Engineer: What is the target, and where is its site?

Analyst: It is the sporulation sigma factor SigF from Clostridium, possibly just one domain. The site is mostly helical, with a short connecting loop and the chain's tail. All structures and outcomes here are model predictions, untested by experiment.

Engineer: The target sequence is: MICVKEKDILMEVNIVKADEKKDKEYISRLNATTDKVKYLRFVKHYTQSKVAEMIGISKRHVIRVEKKLKNTI

The starting binder, an antibody Fv, is: VH: QVQLVQSGAEVKKPGSSVKVSCKASGGNSKKYAYGWVRQAPGQGLEWVGSVIEVWDLTNYARKFQGRVTITADKSSNIAYMELTSLRFEDTAVYYCARFDILALFSSDGGSGKELEVWGQGTTVTVSS VL: QSALTQPPSASGSPGQSVTISCTGTYNYVIEDGTVSWYQQHAGKVPKLMIFEDNKRHSGVPDRFSGSKSGNTASLTVSGLQAEDEADYYCSSGAQGGEPGVFGGGTKLTVL

Predicted complex (target, then binder):
């Protein structure tokens, strides 16, 4: 029998995994890497390492894109 | 210095909507983002959502998705939060706050939102 | 239930040190994020005290310090003074695209 504390933890993990799947699906429709990084980093607040993983690029590439985005504002 | 001045208190019936305004004054920069945070009586702080004005991008907390709309009017320096289908548990003080977009470009994997400037709060009471 | 757990209360006598903890439900909430701390006196708006885990906001006394180890962030108030009596909230970015998350808050009482 799963106690209330463990049930709450399992529910939260499932919600997070579902959100990541939706976000990966959304960014797959974007053409530009800059648009993917902008969305995941600044709208959805993923870390640079996680964004790199989700897009399939290096962390250094994510950092480079962020520098370009910073220069546009 | 920059000030955030919010619209006045609201009393609403369940099922109705409320739109709270937040006017930035005393500053000229439009390189900021607005966050909305609420606090129910005797309770803690809770994120509602945010808007990044320069990119016109919004992010809503899952709890409010579908019921909240956050906008910013660049020409007037006013941000808005509209919450629909009000319930008794929506009774709270609603704060607008501002954070620096440049702070979002912190290195080494994190993206913090440092809420440096807060509005005075808008009390929304949902009552029959 | 918040993704960031704080003790509901803490207390200390003037001159003592008090540490308030903030523990994430998942490693991504604290370990991979940046933590901020807010102070709220009764009836007042929140005030940013600590940002980026351990940096003091302008005008914050150096007796306030922040630290982070693994999935737990801590706010330490040394040389406790009467005006430190307030509610304290930790905040971090949330995993899965939330705009942010606050801990449940800790009421600090100065005895």
């Amino acid at each position: 029998m799963i106690c209330v504390k463990e049930k709450d933890i399992l529910m939260e993990v499932n919600i997070v995994k579902a959100d990541e799947k939706k976000d990966k699906e959304y960014i797959s429709r974007l053409n530009a890497t800059t648009d993917k990084v902008k969305y995941l980093r600044f709208v959805k607040h993923y870390t640079q390492s996680k964004v790199a993983e989700m897009i399939g690029i290096s962390k250094r590439h994510v950092i480079r894109v962020e520098k370009k985005l910073k220069n546009t504002i | 210095q920059v000030q955030l001045v919010q619209s006045g208190a609201e009393v609403k019936k369940p099922g109705s909507s409320v739109k709270v305004s937040c006017k930035a004054s005393g500053g000229n920069s439009k390189k900021y983002a607005y966050g909305w945070v609420r606090q129910a009586p005797g309770q803690g702080l809770e994120w509602v959502g945010s808007v990044i004005e320069v990119w016109d991008l919004t992010n809503y907390a899952r709890k409010f998705q579908g019921r909240v709309t956050i906008t910013a009017d660049k020409s007037s320096n006013i941000a808005y939060m509209e919450l629909t289908s009000l319930r008794f548990e929506d009774t709270a003080v609603y704060y607008c706050a501002r954070f620096d977009i440049l702070a979002l470009f912190s290195s080494d994997g994190g993206s913090g939102k440092e809420l440096e400037v807060w509005g005075q709060g808008t009390t929304v009471t949902v009552s029959s | 239930q918040s993704a960031l757990t704080q003790p509901p209360s803490a207390s200390g006598s003037p001159g003592q040190s008090v540490t308030i903890s903030c523990t994430g439900t998942y490693n991504y909430v604290i370990e991979d994020g940046t933590v901020s701390w807010y102070q709220q006196h009764a009836g007042k708006v929140p005030k940013l005290m600590i940002f980026e885990d351990n940096k003091r906001h302008s005008g914050v006394p150096d007796r306030f310090s922040g630290s982070k180890s693994g999935n737990t962030a801590s706010l330490t108030v040394s040389g406790l003074q009467a005006e430190d009596e307030a509610d304290y909230y930790c905040s971090s970015g949330a995993q899965g695209g939330e705009p942010g998350v606050f801990g449940g808050g800790t009421k600090l009482t100065v005895l």

How do they meet?

Analyst: Numbering runs sequentially along each chain; binder residues are marked heavy or light, and the rest are the target's. Heavy CDR-H2 and CDR-H3 gather around target F42, V43 and I73. Heavy R62 forms a salt bridge with target D19, and light Y26 rests on target E12 and V13.

Engineer: The first candidate has heavy D108N and light G97D. Heavy D108 grazes target Q48 and K59, and light G97 grazes K44. What happens?

Analyst: Predicted binding is unchanged, so the parent sequence, our running best, stays. Heavy N108 holds no steady contact, light D97 forms a salt bridge with K44, and light Y26 adds I9. Losing one acid may offset gaining another.

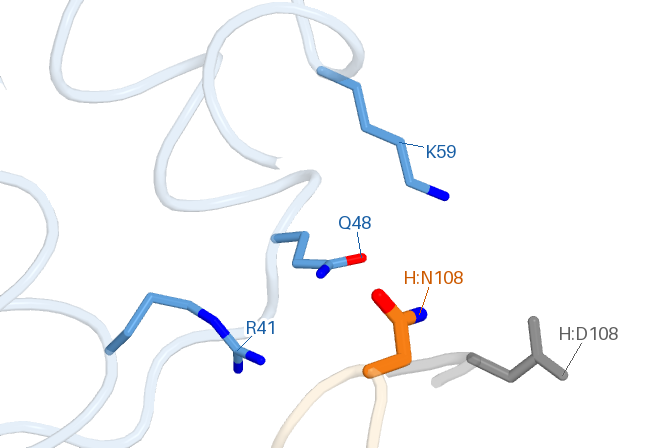
Heavy D108N near target R41, Q48 and K59, with the old side chain gray, the new one orange and target residues blue. Each close-up shows one of several predicted models, with close polar atoms joined by dashes; the text goes by what most predictions agree on, which may be fewer bonds.

Engineer: What about heavy F105Y with heavy S111W? In CDR-H3, heavy F105 packs against target F42, E66, L69, K70 and I73, while heavy S111 skims H45.

Analyst: The pair ties by the score and is not kept. Heavy Y105 hydrogen-bonds to the E66 backbone but gives up L69 and I73, and heavy W111 lies against R41 and H45. The additions may only balance the lost hydrophobic packing.

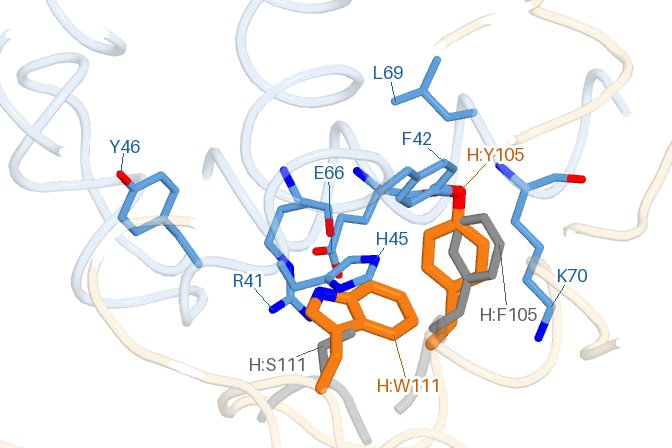
Heavy F105Y and S111W with target R41, F42, H45, E66, L69 and K70.

Engineer: And light G97E, at the CDR-L3 glycine that brushes target K44?

Analyst: There is no predicted gain or loss. The glutamate finds no lasting partner, heavy N59 stops packing on V43, and heavy R62 loses D19. An acid near a lysine does not guarantee a salt bridge.

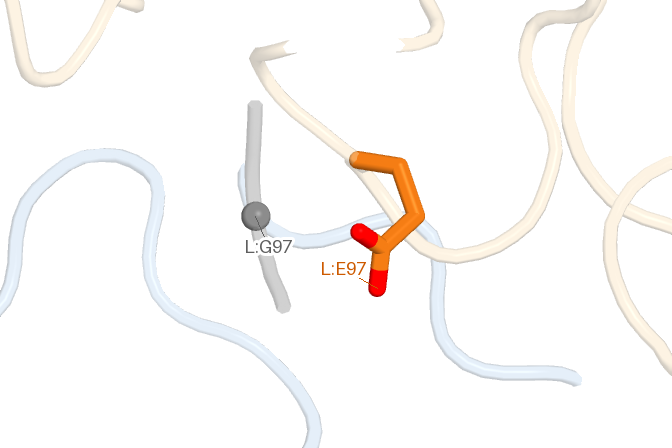
Light G97E, with no target residue close enough to draw.

Engineer: Heavy L57, in CDR-H2, lies against target K38 and V43. How does heavy L57F fare?

Analyst: It is level with the parent sequence. The ring touches the same two residues, so its extra bulk apparently finds nothing more to cover.

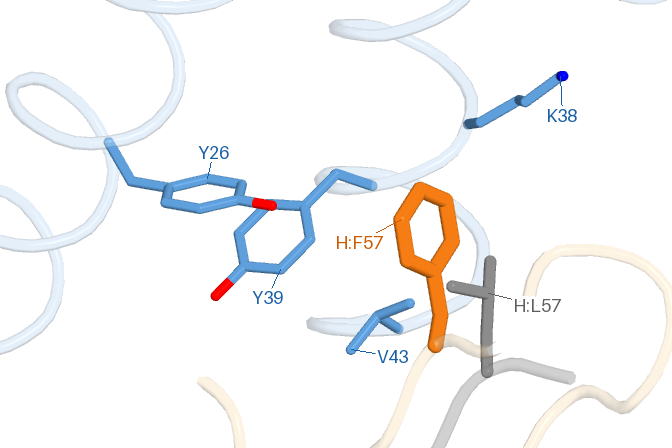
Heavy L57F with target Y26, K38, Y39 and V43.

Engineer: Suppose that leucine changes by heavy L57D, together with heavy V54I, where the valine touches target I73.

Analyst: Predicted binding stays about the same. Heavy I54 keeps I73, and heavy D57 pairs with the charge of K38 while still touching V43. Lysine offers both a hydrocarbon stem and a charged tip, which may explain why either kind of neighbor fits.

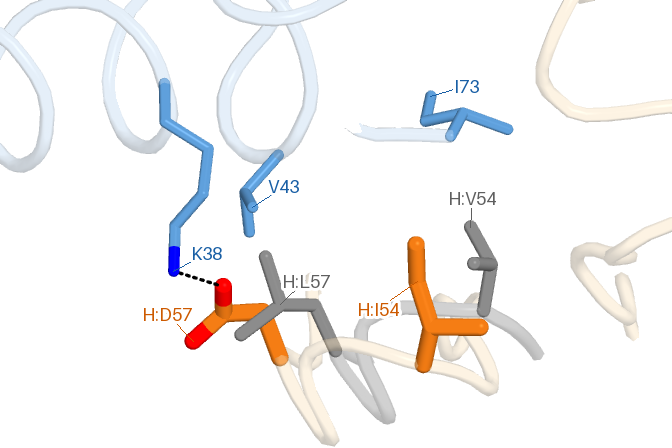
Heavy L57D and V54I with target K38, V43 and I73.

Engineer: Light G96 has only faint contact with target D19, K44 and Y46. What does light G96A do?

Analyst: The score does not separate it from the parent sequence. The new methyl group meets Y46, probably too small an addition to matter.

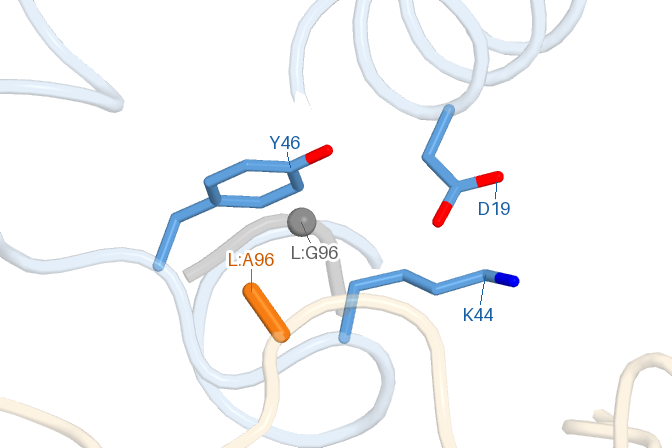
Light G96A with target D19, K44 and Y46.

Engineer: What if heavy L57F, at the leucine on target K38 and V43, comes with light P99L, whose proline grazes H45?

Analyst: That is a draw by the score. Heavy F57 keeps both contacts and light L99 reaches target N14, while heavy N59 loses its packing on V43. The trade appears even, and the starting design remains the parent sequence.

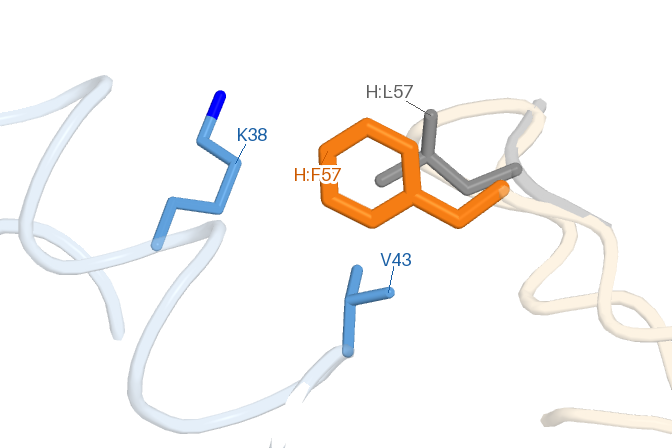
Heavy L57F with target K38 and V43.

Engineer: Take heavy I52S with light Y26E. Heavy I52 sits on target F42, and light Y26 on E12 and V13.

Analyst: Predicted binding is weaker, and the model cannot place the binder with confidence. Both edits remove hydrophobic surface, and the new glutamate might also repel target E12. Neither can be blamed alone, and both are dropped.

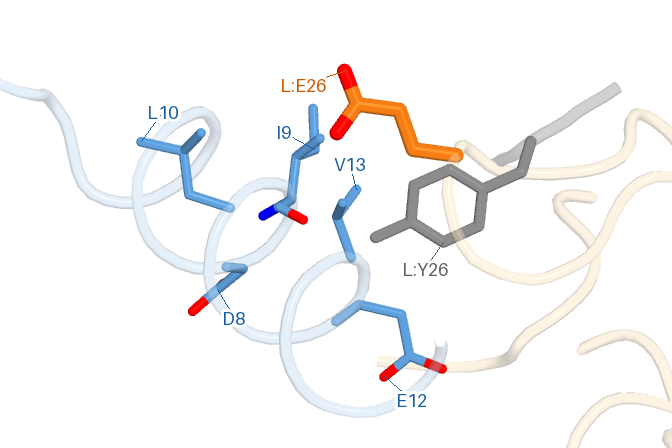
Light Y26E, overlaid on the earlier pose, with target D8, I9, L10, E12 and V13.

Engineer: Heavy G110, in CDR-H3, has no stable contact. What comes of heavy G110S?

Analyst: It neither gains nor loses by the score. The serine hydrogen-bonds to the backbone of target H45, and the heavy S107 backbone bonds to R41. Such bonds may merely replace bonds to water.

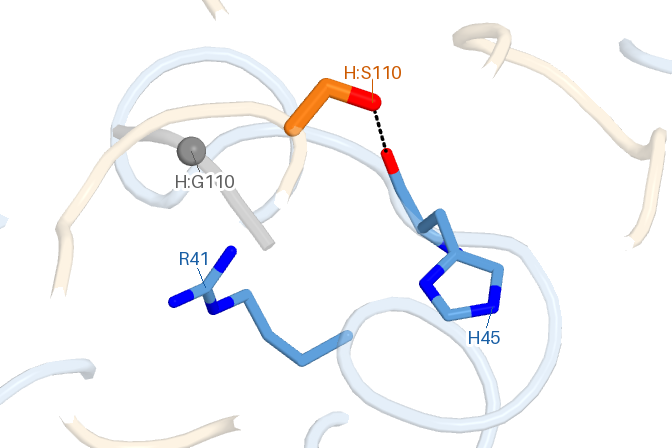
Heavy G110S with target R41 and H45.

Engineer: How about heavy V54L and heavy W55M? The valine contacts target I73, and the tryptophan spans K38, F42 and I73.

Analyst: Predicted binding holds steady, so neither is adopted. Both positions let go of I73, and heavy I52 leaves F42. Heavy M55 still packs against K38 and F42 and adds a backbone hydrogen bond to K38, so a flexible hydrophobic side chain seems adequate here.

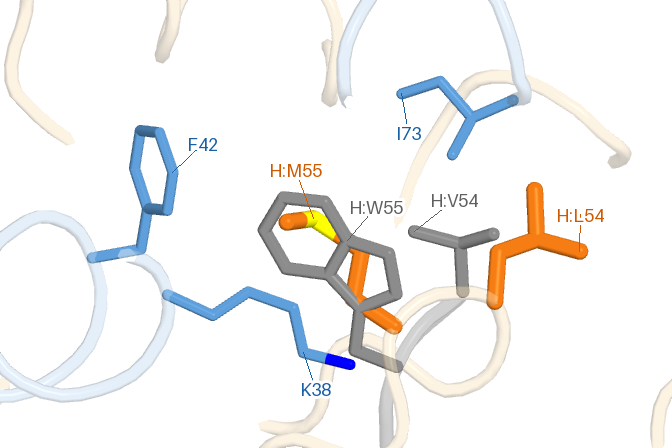
Heavy W55M and V54L with target K38, F42 and I73.

Engineer: And heavy W55Q, at the same tryptophan, with heavy K113Q, whose lysine hydrogen-bonds to target H45?

Analyst: This candidate is far inferior by the score, with no reliable pose, and is discarded. Glutamine is about methionine's size but polar, so it may cover F42 poorly. Losing the lysine could also contribute.

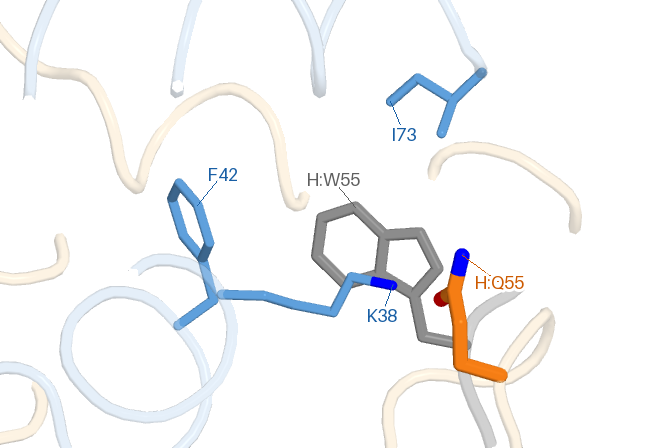
Heavy W55Q, overlaid on the earlier pose, with target K38, F42 and I73.

Engineer: Heavy L102 packs against target K70 and I73, and heavy S106 skims R41 and Q48. What follows from heavy L102E with heavy S106D?

Analyst: Predicted binding is much as before. Heavy E102 only grazes the leucine's partners, while heavy D106 forms a salt bridge with K70. The heavy S107 backbone bonds to R41, and heavy N59 stops packing on V43. Charge pairing may compensate for lost packing, but the parent sequence stays.

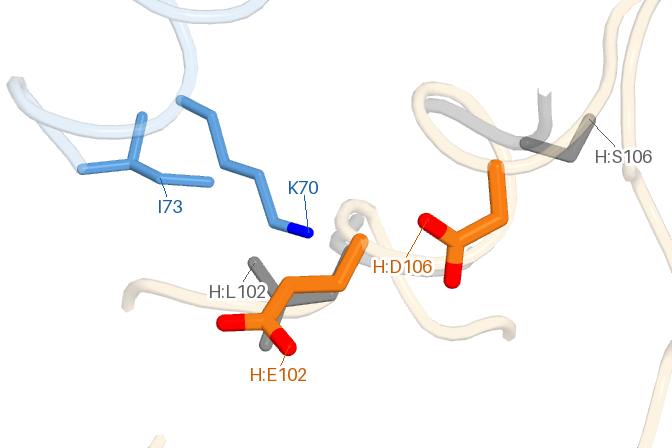
Heavy L102E and S106D with target K70 and I73.

Engineer: What about heavy T58W with heavy G109L? The threonine brushes target V43, and the glycine brushes R41 and T47.

Analyst: That is a large predicted gain, and the candidate becomes the parent sequence. The pose shifts, and heavy W58 packs against target L10. The backbones of heavy S107 and L109 hydrogen-bond to R41, that of heavy S111 to H45, and that of heavy D108 to the Q48 backbone. Heavy I52 leaves F42, and heavy N59 leaves V43. Replacing glycine may steady CDR-H3 in a shape that fits the target loop, though the two edits are not separated here.

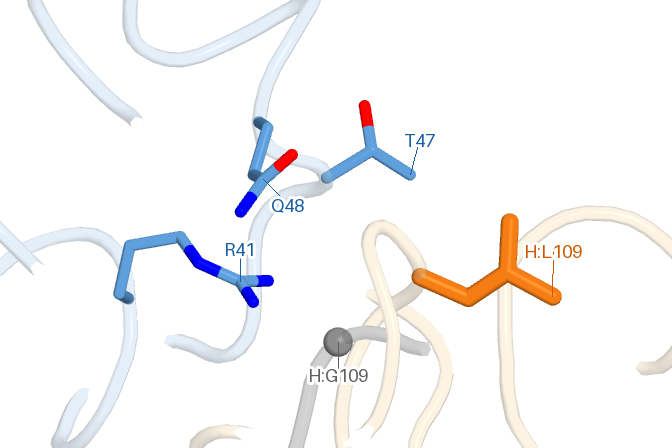
Heavy G109L with target R41, T47 and Q48.

Engineer: On that background, what does heavy K113Y do to the lysine that hydrogen-bonds to target H45?

Analyst: Predicted binding is stronger, and this edit joins the parent sequence. The tyrosine packs against H45 and hydrogen-bonds to the F42 backbone. It probably suits the spot because its ring covers the histidine while its hydroxyl reaches a polar partner.

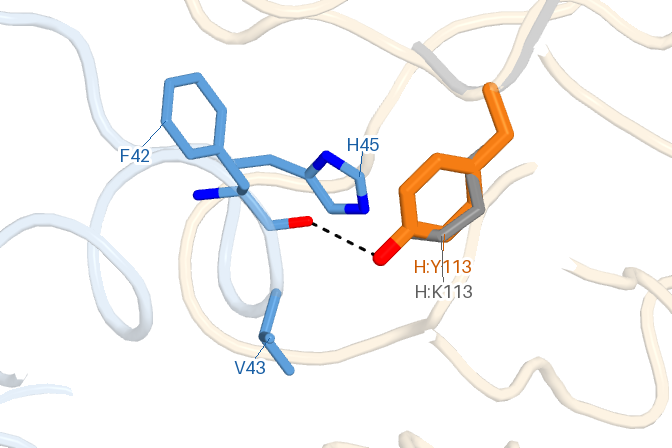
Heavy K113Y with target F42, V43 and H45.

Engineer: Light T34, in CDR-L1, has no consistent contact with the target. How does light T34P do?

Analyst: It is inferior by the score and is left out. The proline makes no steady contact either, but nearby light D32 loses its packing on target T47. Proline restricts the backbone and may reshape the loop that positions this neighbor.

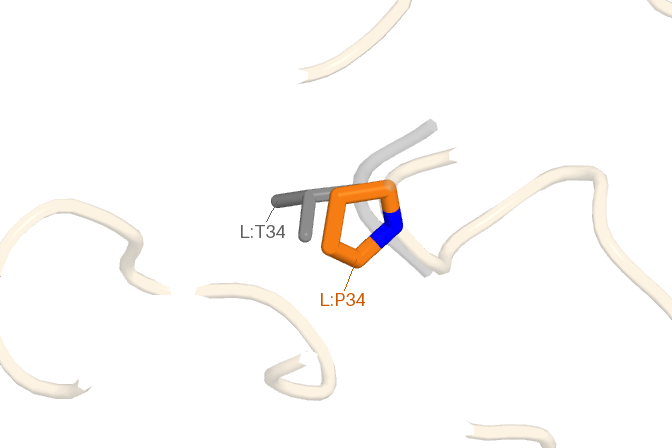
Light T34P, with no target residue within drawing range.

Engineer: Consider heavy D108P with light Q95E. Heavy D108 now packs against target Q48, bonds to it backbone to backbone and forms a salt bridge with K59. Light Q95 grazes K44 and H45.

Analyst: The result is a large predicted loss, so the parent sequence stands. Heavy P108 makes only a backbone hydrogen bond to R41, light E95 skims H45, and light D32 leaves T47. Proline has neither the charge nor the backbone NH of aspartate, a plausible cause, though the light edit may share the blame.

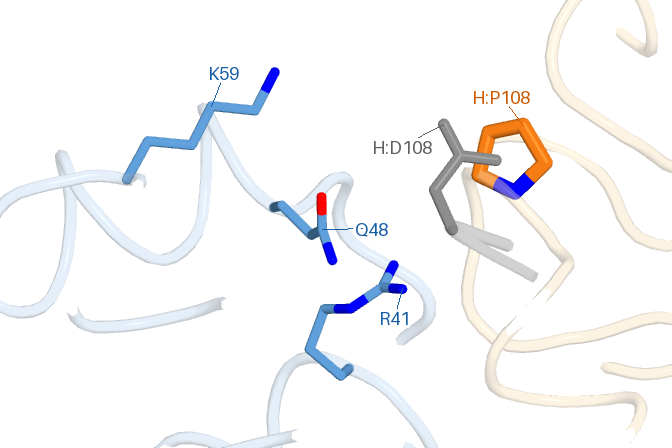
Heavy D108P with target R41, Q48 and K59.

Engineer: What of heavy W55F with the reversion heavy W58T? Heavy W55 covers target K38, F42 and I73, while heavy W58 by now only brushes V43.

Analyst: The two designs are comparable by the score, and the parent sequence is retained. Heavy F55 keeps all three contacts, and heavy T58 still brushes V43. A smaller ring seems sufficient at heavy 55. Heavy W58 also looks dispensable, which points toward heavy G109L for the earlier gain without isolating it.

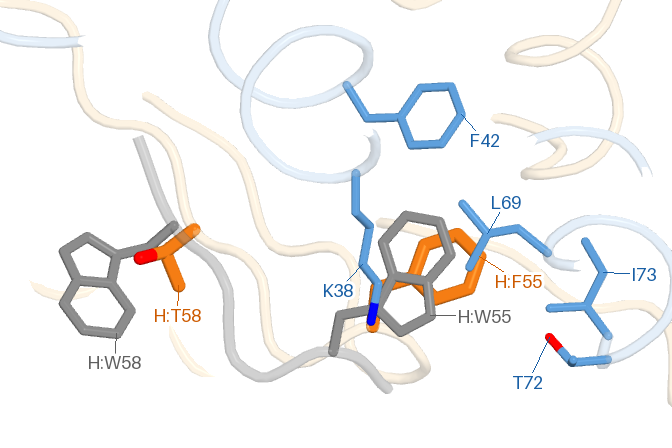
Heavy W55F and W58T with target K38, F42, L69, T72 and I73.

Engineer: And light Q95E by itself, at the glutamine that grazes target K44 and H45?

Analyst: Predicted binding is weaker, so it is rejected. Light E95 packs against Y46, and the light E98 backbone hydrogen-bonds to H45; these added contacts do not explain the loss. The drop is smaller than with heavy D108P included, suggesting that the proline has a cost of its own.

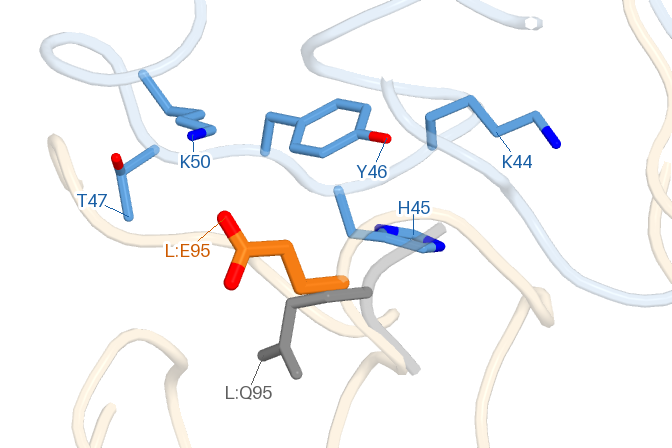
Light Q95E with target K44, H45, Y46, T47 and K50.

Engineer: Which design is best overall?

Analyst: The one carrying heavy T58W, G109L and K113Y. It is far superior to the start by the score, with moderate confidence in its predicted interface. Its sequence is: VH: QVQLVQSGAEVKKPGSSVKVSCKASGGNSKKYAYGWVRQAPGQGLEWVGSVIEVWDLWNYARKFQGRVTITADKSSNIAYMELTSLRFEDTAVYYCARFDILALFSSDLGSGYELEVWGQGTTVTVSS VL: QSALTQPPSASGSPGQSVTISCTGTYNYVIEDGTVSWYQQHAGKVPKLMIFEDNKRHSGVPDRFSGSKSGNTASLTVSGLQAEDEADYYCSSGAQGGEPGVFGGGTKLTVL

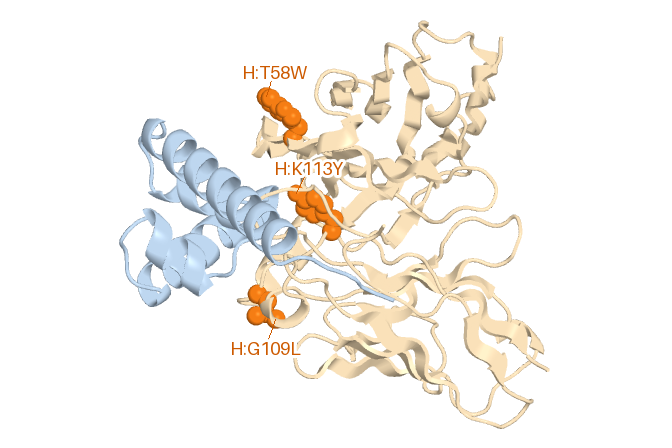
The final complex, with the target pale blue, the binder pale orange and the side chains that differ from the start as orange spheres.

Engineer: So what does this target want from a binder?

Analyst: The predictions favor hydrophobic cover around target F42 and I73, supplied by heavy W55, L102, L104 and F105. Heavy 55 accepts phenylalanine or methionine, and heavy 57, beside K38 and V43, tolerates varied chemistry. They also favor backbone hydrogen bonds from heavy 107 to 111 onto target R41, H45 and Q48, with leucine at heavy 109, aspartate at heavy 108 facing K59, and tyrosine at heavy 113 against H45. Around the edge, heavy N59 meets V43, heavy R62 pairs with D19, light Y26 covers I9, E12 and V13, and light D32 touches T47.

They disfavor proline at light 34, glutamate at light 95 and probably proline at heavy 108. Polar replacements at heavy 52 with light 26, or heavy 55 with heavy 113, are disfavored as pairs. An extra salt bridge or small contact at the rim brings no predicted gain in these candidates.